Researcher: A histidine on a strand, set among largely nonpolar side chains, marks this site on a putative gamma-glutamylcyclotransferase from a Bacteroidales bacterium. The binder is a helical miniprotein of 67 residues.

Target: MMLHKVFVYGSLIKRQTQQELFGVNLPVYSKAVIKDWVLIKDKDYPYIMPSDGKSVQGSVVHLTPEQLEKADQWEDVPNVYQREKVTVRTTDGSFFNVWAYTRRNPS

Starting binder: SMTKDEIISYIIRKYIKDGPKAEELIKEAMEMIKRNGLGDIDVEDLIDLIKDFILSYKEEEAEANLQ

Modelled complex:
Amino acid sequence: MMLHKVFVYGSLIKRQTQQELFGVNLPVYSKAVIKDWVLIKDKDYPYIMPSDGKSVQGSVVHLTPEQLEKADQWEDVPNVYQREKVTVRTTDGSFFNVWAYTRRNPS
Amino acid sequence: SMTKDEIISYIIRKYIKDGPKAEELIKEAMEMIKRNGLGDIDVEDLIDLIKDFILSYKEEEAEANLQ
Repeated sequence: MMLHKVFVYGSLIKRQTQQELFGVNLPVYSKAVIKDWVLIKDKDYPYIMPSDGKSVQGSVVHLTPEQLEKADQWEDVPNVYQREKVTVRTTDGSFFNVWAYTRRNPS
Repeated sequence: SMTKDEIISYIIRKYIKDGPKAEELIKEAMEMIKRNGLGDIDVEDLIDLIKDFILSYKEEEAEANLQ
């Protein structure tokens, strides 16, 4: 079984959301940073978009394929968010290619 | 070839030098995998999961020591 790595920075990090969506709290988190992206919080739902010289603090979580499908539905992919691969750096200096939910053309 | 339990033990003992603490974390990691139905994950994903499990522990320990 494949386990997907996802960078989270909004609603999916919350225990209440995980419980509603997955029926469990996710067991493992690690702190991570994505460079050349910016977090936008001036709306009801936070999102990230490309922005040279900026960075976003978040966490990497590990999702089963079933959990990833539920997360996509929660984020209304592809209508509201896109899910794309990004490179993040964990606190031990490691780099990972992980999924992230993004909005490149918000309106 | 190594079993998944042997992989978990090897990784945790490599990064956690306090022997009694490493044994506690090995038990916790095995229980976490069982509880979450992760016994069938691919080896590469298991390695990433356990490295992040260790990193999360070190982050929590660092935060506790600031109290």

Modeller: That histidine is the target's H62. The binder's third helix lies across it, the second helix meets target P27 and V28, and the loop between those helices follows the target's N-terminus. All structures and binding outcomes here come from computation, and none is measured. Each variant is compared with the parent, the best design so far.

Researcher: True or false: D40K+D45I would boost the binder's affinity.

Modeller: False; predicted affinity falls sharply. In the parent, loop residue D40 makes a backbone hydrogen bond with target M1, and D45, in the third helix, touches target L3 and bonds to its backbone. The variant has no reliable pose. Isoleucine cannot make a side-chain hydrogen bond, which may matter, but either mutation could be responsible.

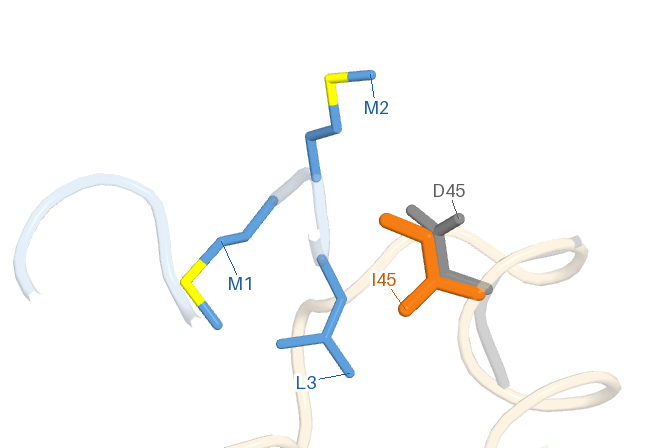
D45I near target M1, M2 and L3, with the variant laid onto the parent's pose, the old side chain gray, the new one orange and target residues blue. Throughout, dashed lines are the polar contacts of just the one model drawn; only those that persist from model to model count as bonds in the text.

Researcher: Is M32V+D52Y a stronger or weaker binder than the parent?

Modeller: Much weaker, by prediction. The binder's M32 reaches from the second helix to target P27 and V28, while its D52, in the third, hydrogen-bonds to target S30 and H62. Valine shortens one side chain and tyrosine enlarges the other. With the docking now uncertain, their effects can't be separated.

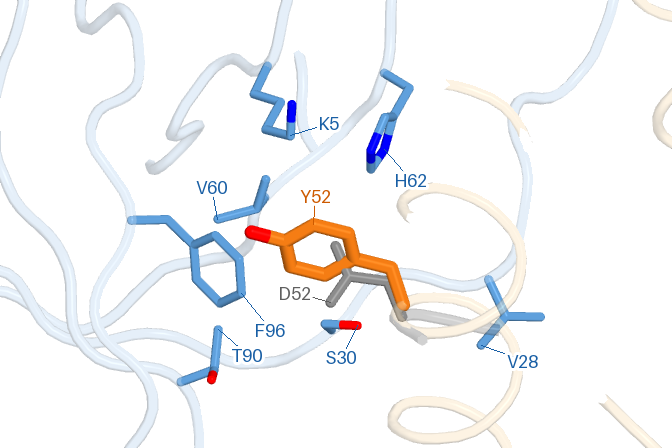
D52Y with target S30, V60, H62 and F96.

Researcher: Should D52E be avoided?

Modeller: Yes, modelled binding drops steeply. The glutamate keeps the hydrogen bond to target S30, loses the one to H62, and rests against H62 and F96. Its extra length may push a charge into greasy surroundings.

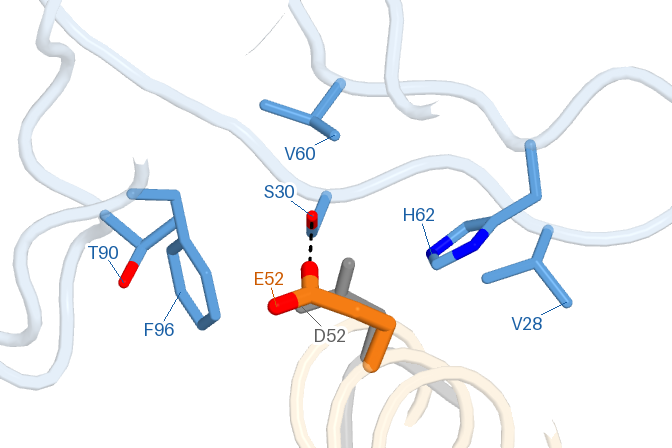
D52E with target S30, H62 and F96.

Researcher: Might D48E+F53Y be expected to bind more poorly?

Modeller: Yes, far poorer binding is expected. On the third helix, D48 forms a salt bridge with target K5, and F53 leans on target V28. Adding a methylene to one and a hydroxyl to the other looks mild, yet no dependable pose emerges to show what goes amiss.

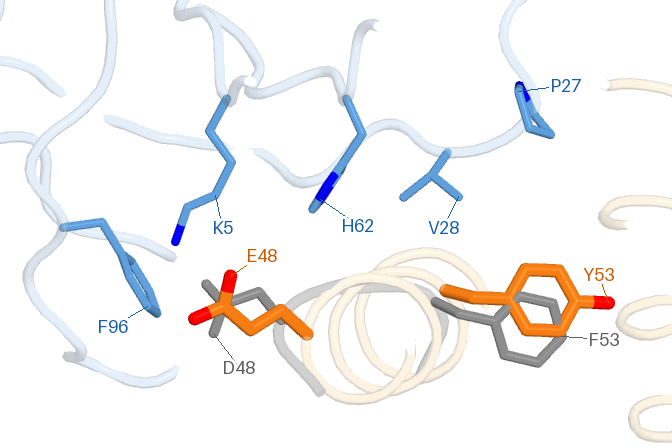
D48E+F53Y with target K5, P27 and V28.

Researcher: How does D42Q compare with the parent?

Modeller: It is predicted to match it, so the parent stays. This loop position loses an additional hydrogen bond to the backbone of target M1 but keeps the one between the two main chains. That suggests the backbone does the useful work here.

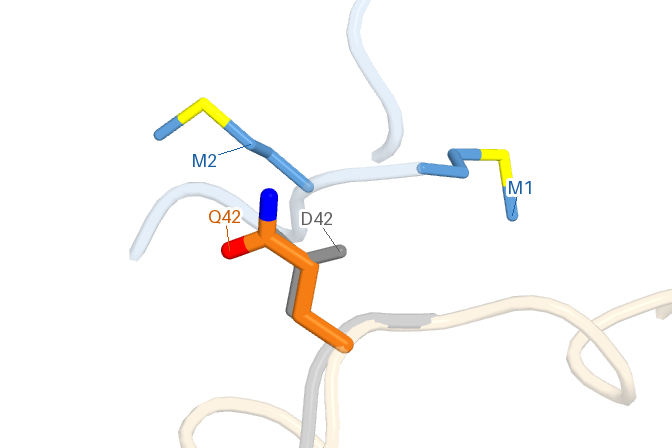
D42Q beside target M1 and M2.

Researcher: Does I41F improve binding?

Modeller: No, it is a large computed regression. The binder's I41 sits in the loop against target L3, and with phenylalanine there the binder finds no convincing placement. The ring may be too bulky for a spot between two residues that pair with the target's backbone.

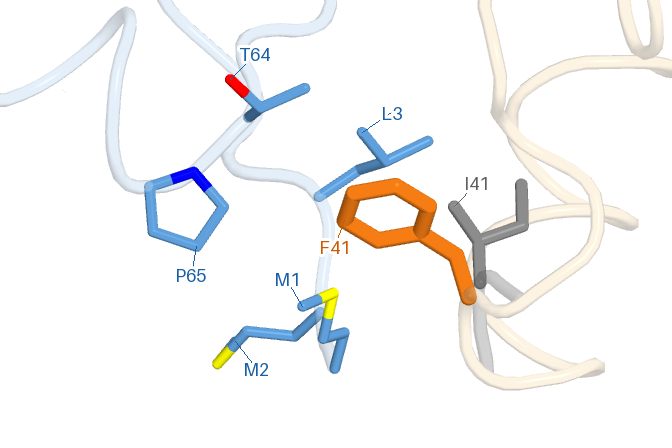
I41F with target M1, L3 and T64.

Researcher: True or false: D45F+L49I would raise affinity.

Modeller: False; modelled affinity plunges, and the pose becomes unreliable. Phenylalanine gives up the polar group that D45 offers the backbone of target L3. Isoleucine changes the branching of L49, which nestles among target L3, V28 and H62. Either could spoil the fit.

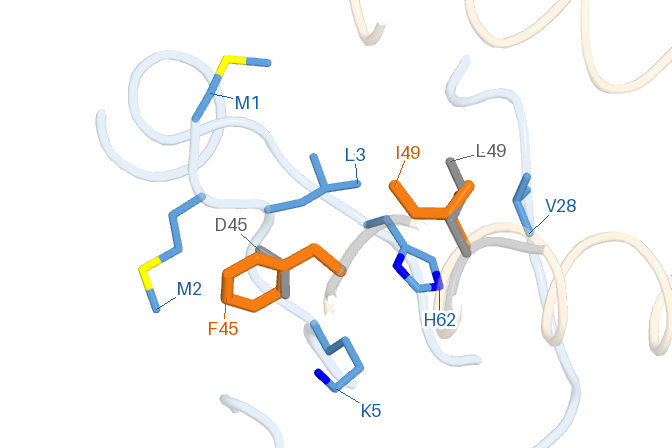
D45F+L49I laid onto the parent's pose, with target L3, V28 and H62.

Researcher: Is I41V+E59Q stronger or weaker?

Modeller: Stronger, as predicted, and it becomes the parent. Valine still touches target L3. Glutamine, late in the third helix, still lies against target K31 and hydrogen-bonds to its backbone and to T91. One mutation trims bulk and the other removes a charge, but the unchanged contacts don't explain the gain or assign the credit.

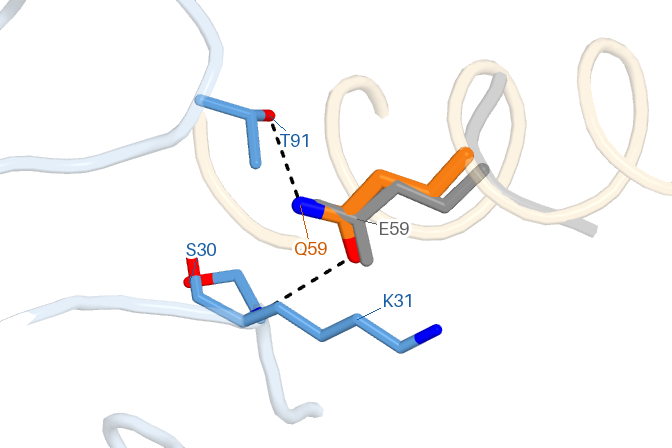
E59Q with target S30, K31 and T91.

Researcher: Should D45M+L55K be avoided?

Modeller: Yes, expected binding drops heavily. Methionine is a poor substitute for D45 in hydrogen bonding to target L3. The binder's L55 covers target S30, T90 and D92 from the third helix. Lysine might seem a partner for that aspartate, but no trustworthy pose forms, and the pair can't be untangled.

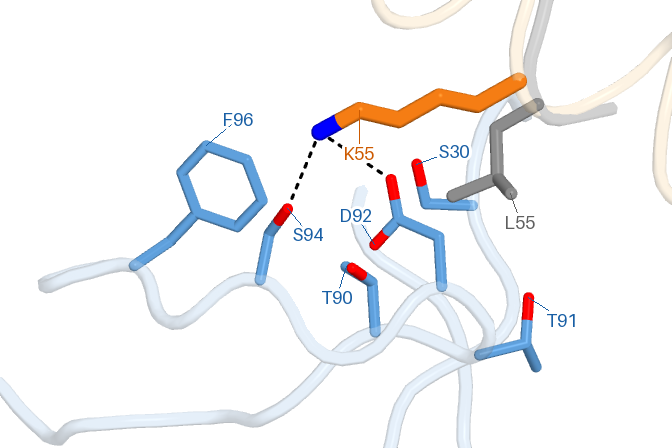
L55K with target S30, T90 and D92.

Researcher: Might N36L+D48F bind more poorly?

Modeller: Yes, much poorer binding is predicted, with no settled docking. The parent's N36 rests on target P27 from the second helix, and its D48 pairs with target K5. Both become hydrophobic. Losing the salt bridge is a plausible cost, though the leucine may contribute.

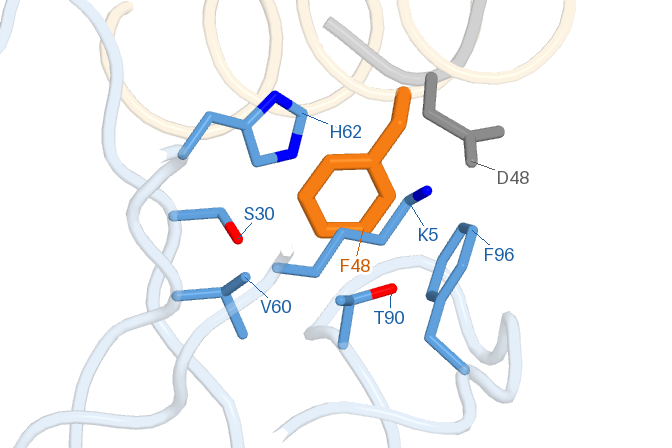
D48F with target K5, H62 and F96.

Researcher: How does D52F measure up against the parent?

Modeller: It probably outperforms it in predicted binding, and becomes the new parent. The aspartate's hydrogen bonds to target S30 and H62 go, and the binder's L55 loses touch with S30. In exchange, the ring settles against target K5, S30, V60, H62, T90 and F96. I infer that this patch favors nonpolar cover, which fits glutamate's poor showing. The earlier tyrosine variant may suffer from its hydroxyl or from the accompanying M32V.

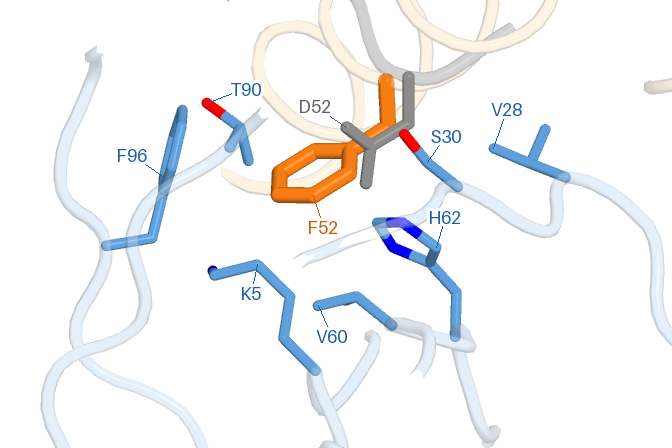
D52F among target K5, S30, V60, H62, T90 and F96.

Researcher: Does L38G+D45P represent an improvement?

Modeller: No, a severe predicted regression, with the binder's position left uncertain. Loop residue L38 only grazes target M1, L3 and T64, but glycine could loosen the loop. Proline removes the polar side chain of D45 that faces target L3, and also constrains the backbone. Either may unsettle this region.

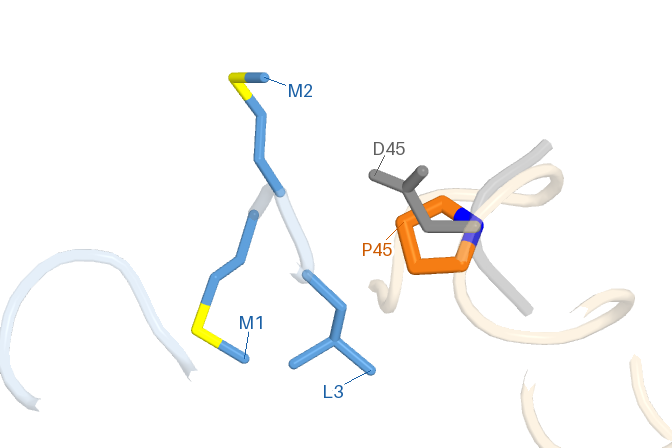
D45P laid onto the parent's pose, near target M1, M2 and L3.

Researcher: True or false: D42M+L49P would boost affinity.

Modeller: False; computed affinity falls a long way, and no credible pose remains. The parent's D42 bonds to target M1, and its L49 fills the space by target L3, V28 and H62. Since position 42 accepts glutamine, I suspect the helix-breaking proline more, though this variant doesn't isolate it.

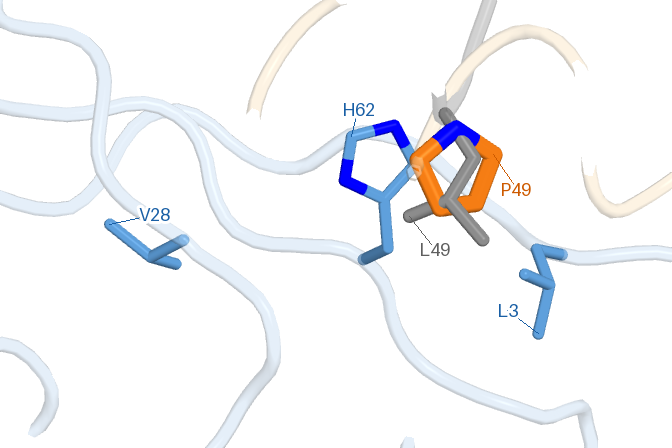
L49P with target L3, V28 and H62.

Researcher: Is D45S stronger or weaker?

Modeller: Neither; it is modelled about on par, and the parent stays. Serine still touches target L3 and bonds to its backbone, although the binder's D42 loses its additional bond to target M1. Position 45 seems to need a small hydrogen-bonding group more than a charge. That fits the losses with isoleucine, phenylalanine, methionine and proline, though each comes with a second mutation.

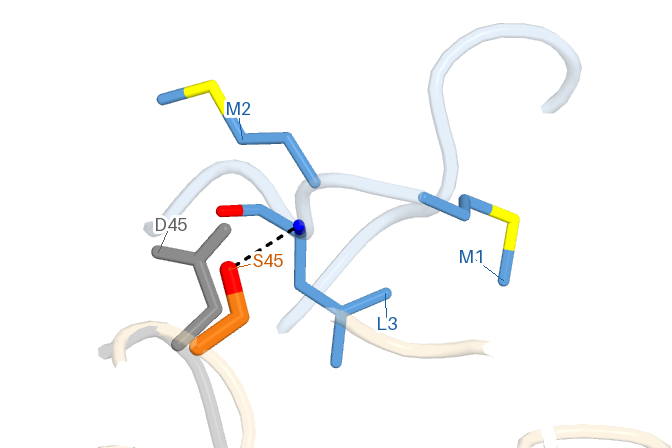
D45S beside target M1, M2 and L3.

Researcher: Should I33V+Q59E be avoided?

Modeller: Not necessarily; it is predicted to be neutral, and isn't carried forward. Position 33, in the second helix, makes no lasting target contact either way. In this parent, Q59 hydrogen-bonds to target S30, T91 and the K31 backbone. Glutamate lets go of T91 but keeps the rest, so the amide looks dispensable in this setting.

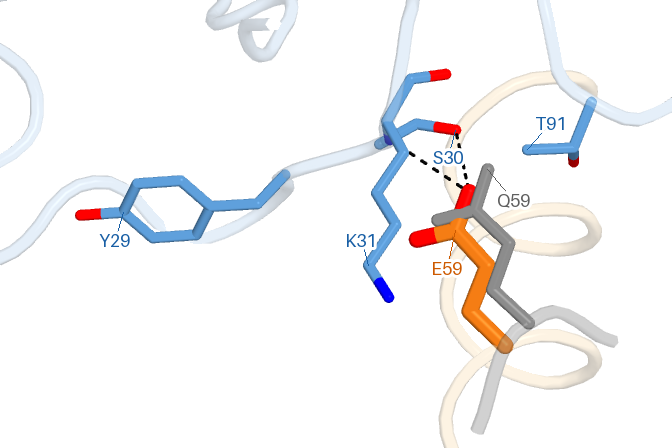
Q59E with target S30, K31 and T91.

Researcher: Might V41A be expected to bind more poorly?

Modeller: No; expected binding is similar, and the parent keeps valine. Alanine loses contact with target L3 and merely brushes M1. Taken with I41F, this suggests the loop tolerates a smaller side chain here more readily than a larger one.

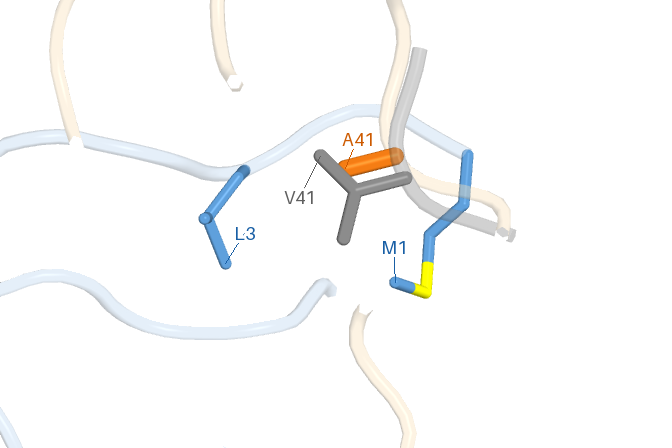
V41A near target M1 and L3.

Researcher: How does D48E alone compare with the parent?

Modeller: It probably underperforms it in modelled binding, so D48 stays. Glutamate keeps the salt bridge to target K5 but no longer lies snugly against that lysine. The shorter acid seems to fit better, which may also account for part of the loss with D48E+F53Y.

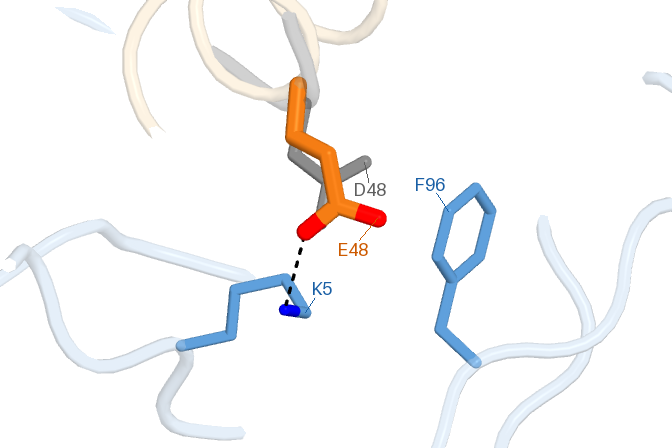
D48E with target K5 and F96.

Researcher: Which design is best overall?

Modeller: The one carrying I41V+D52F+E59Q. It is predicted to bind far better than the starting design, with a confidently modelled interface.

Final binder: SMTKDEIISYIIRKYIKDGPKAEELIKEAMEMIKRNGLGDVDVEDLIDLIKFFILSYKQEEAEANLQ

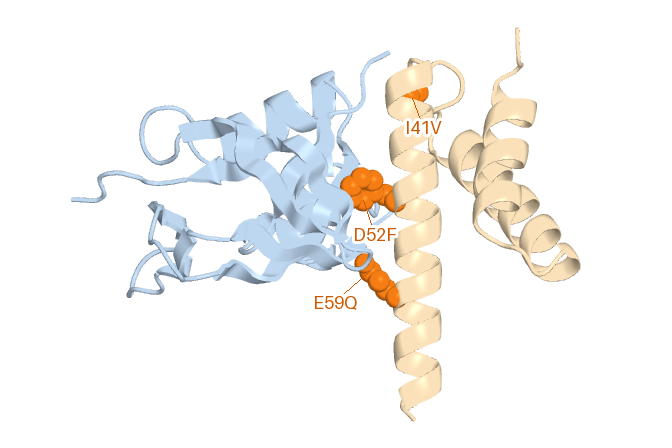
The whole final complex, with the target pale blue, the binder pale orange and the side chains that differ from the start as orange spheres.

Researcher: What does this target want from a binder?

Modeller: The predictions favor a nonpolar center with polar anchors around it. The clearest preference is phenylalanine at binder position 52, covering the patch around target V60, H62 and F96. The binder's M32, L49, F53 and L55 supply the surrounding hydrophobic contact, although each is only ever changed as part of a pair.

At the edges, they favor aspartate at binder position 48 against target K5, and aspartate or serine at 45 for the backbone of target L3. Glutamine or glutamate at 59 serves target S30 and K31, while the binder's E63, never varied, forms a salt bridge with K31. The binder's loop should keep its backbone bonds from 40 and 42 to target M1, with a modest aliphatic residue at 41.

They argue against a ring at 41 and a longer acid at 48 or 52. Less certainly, they also disfavor nonpolar residues at 45 and proline in the third helix.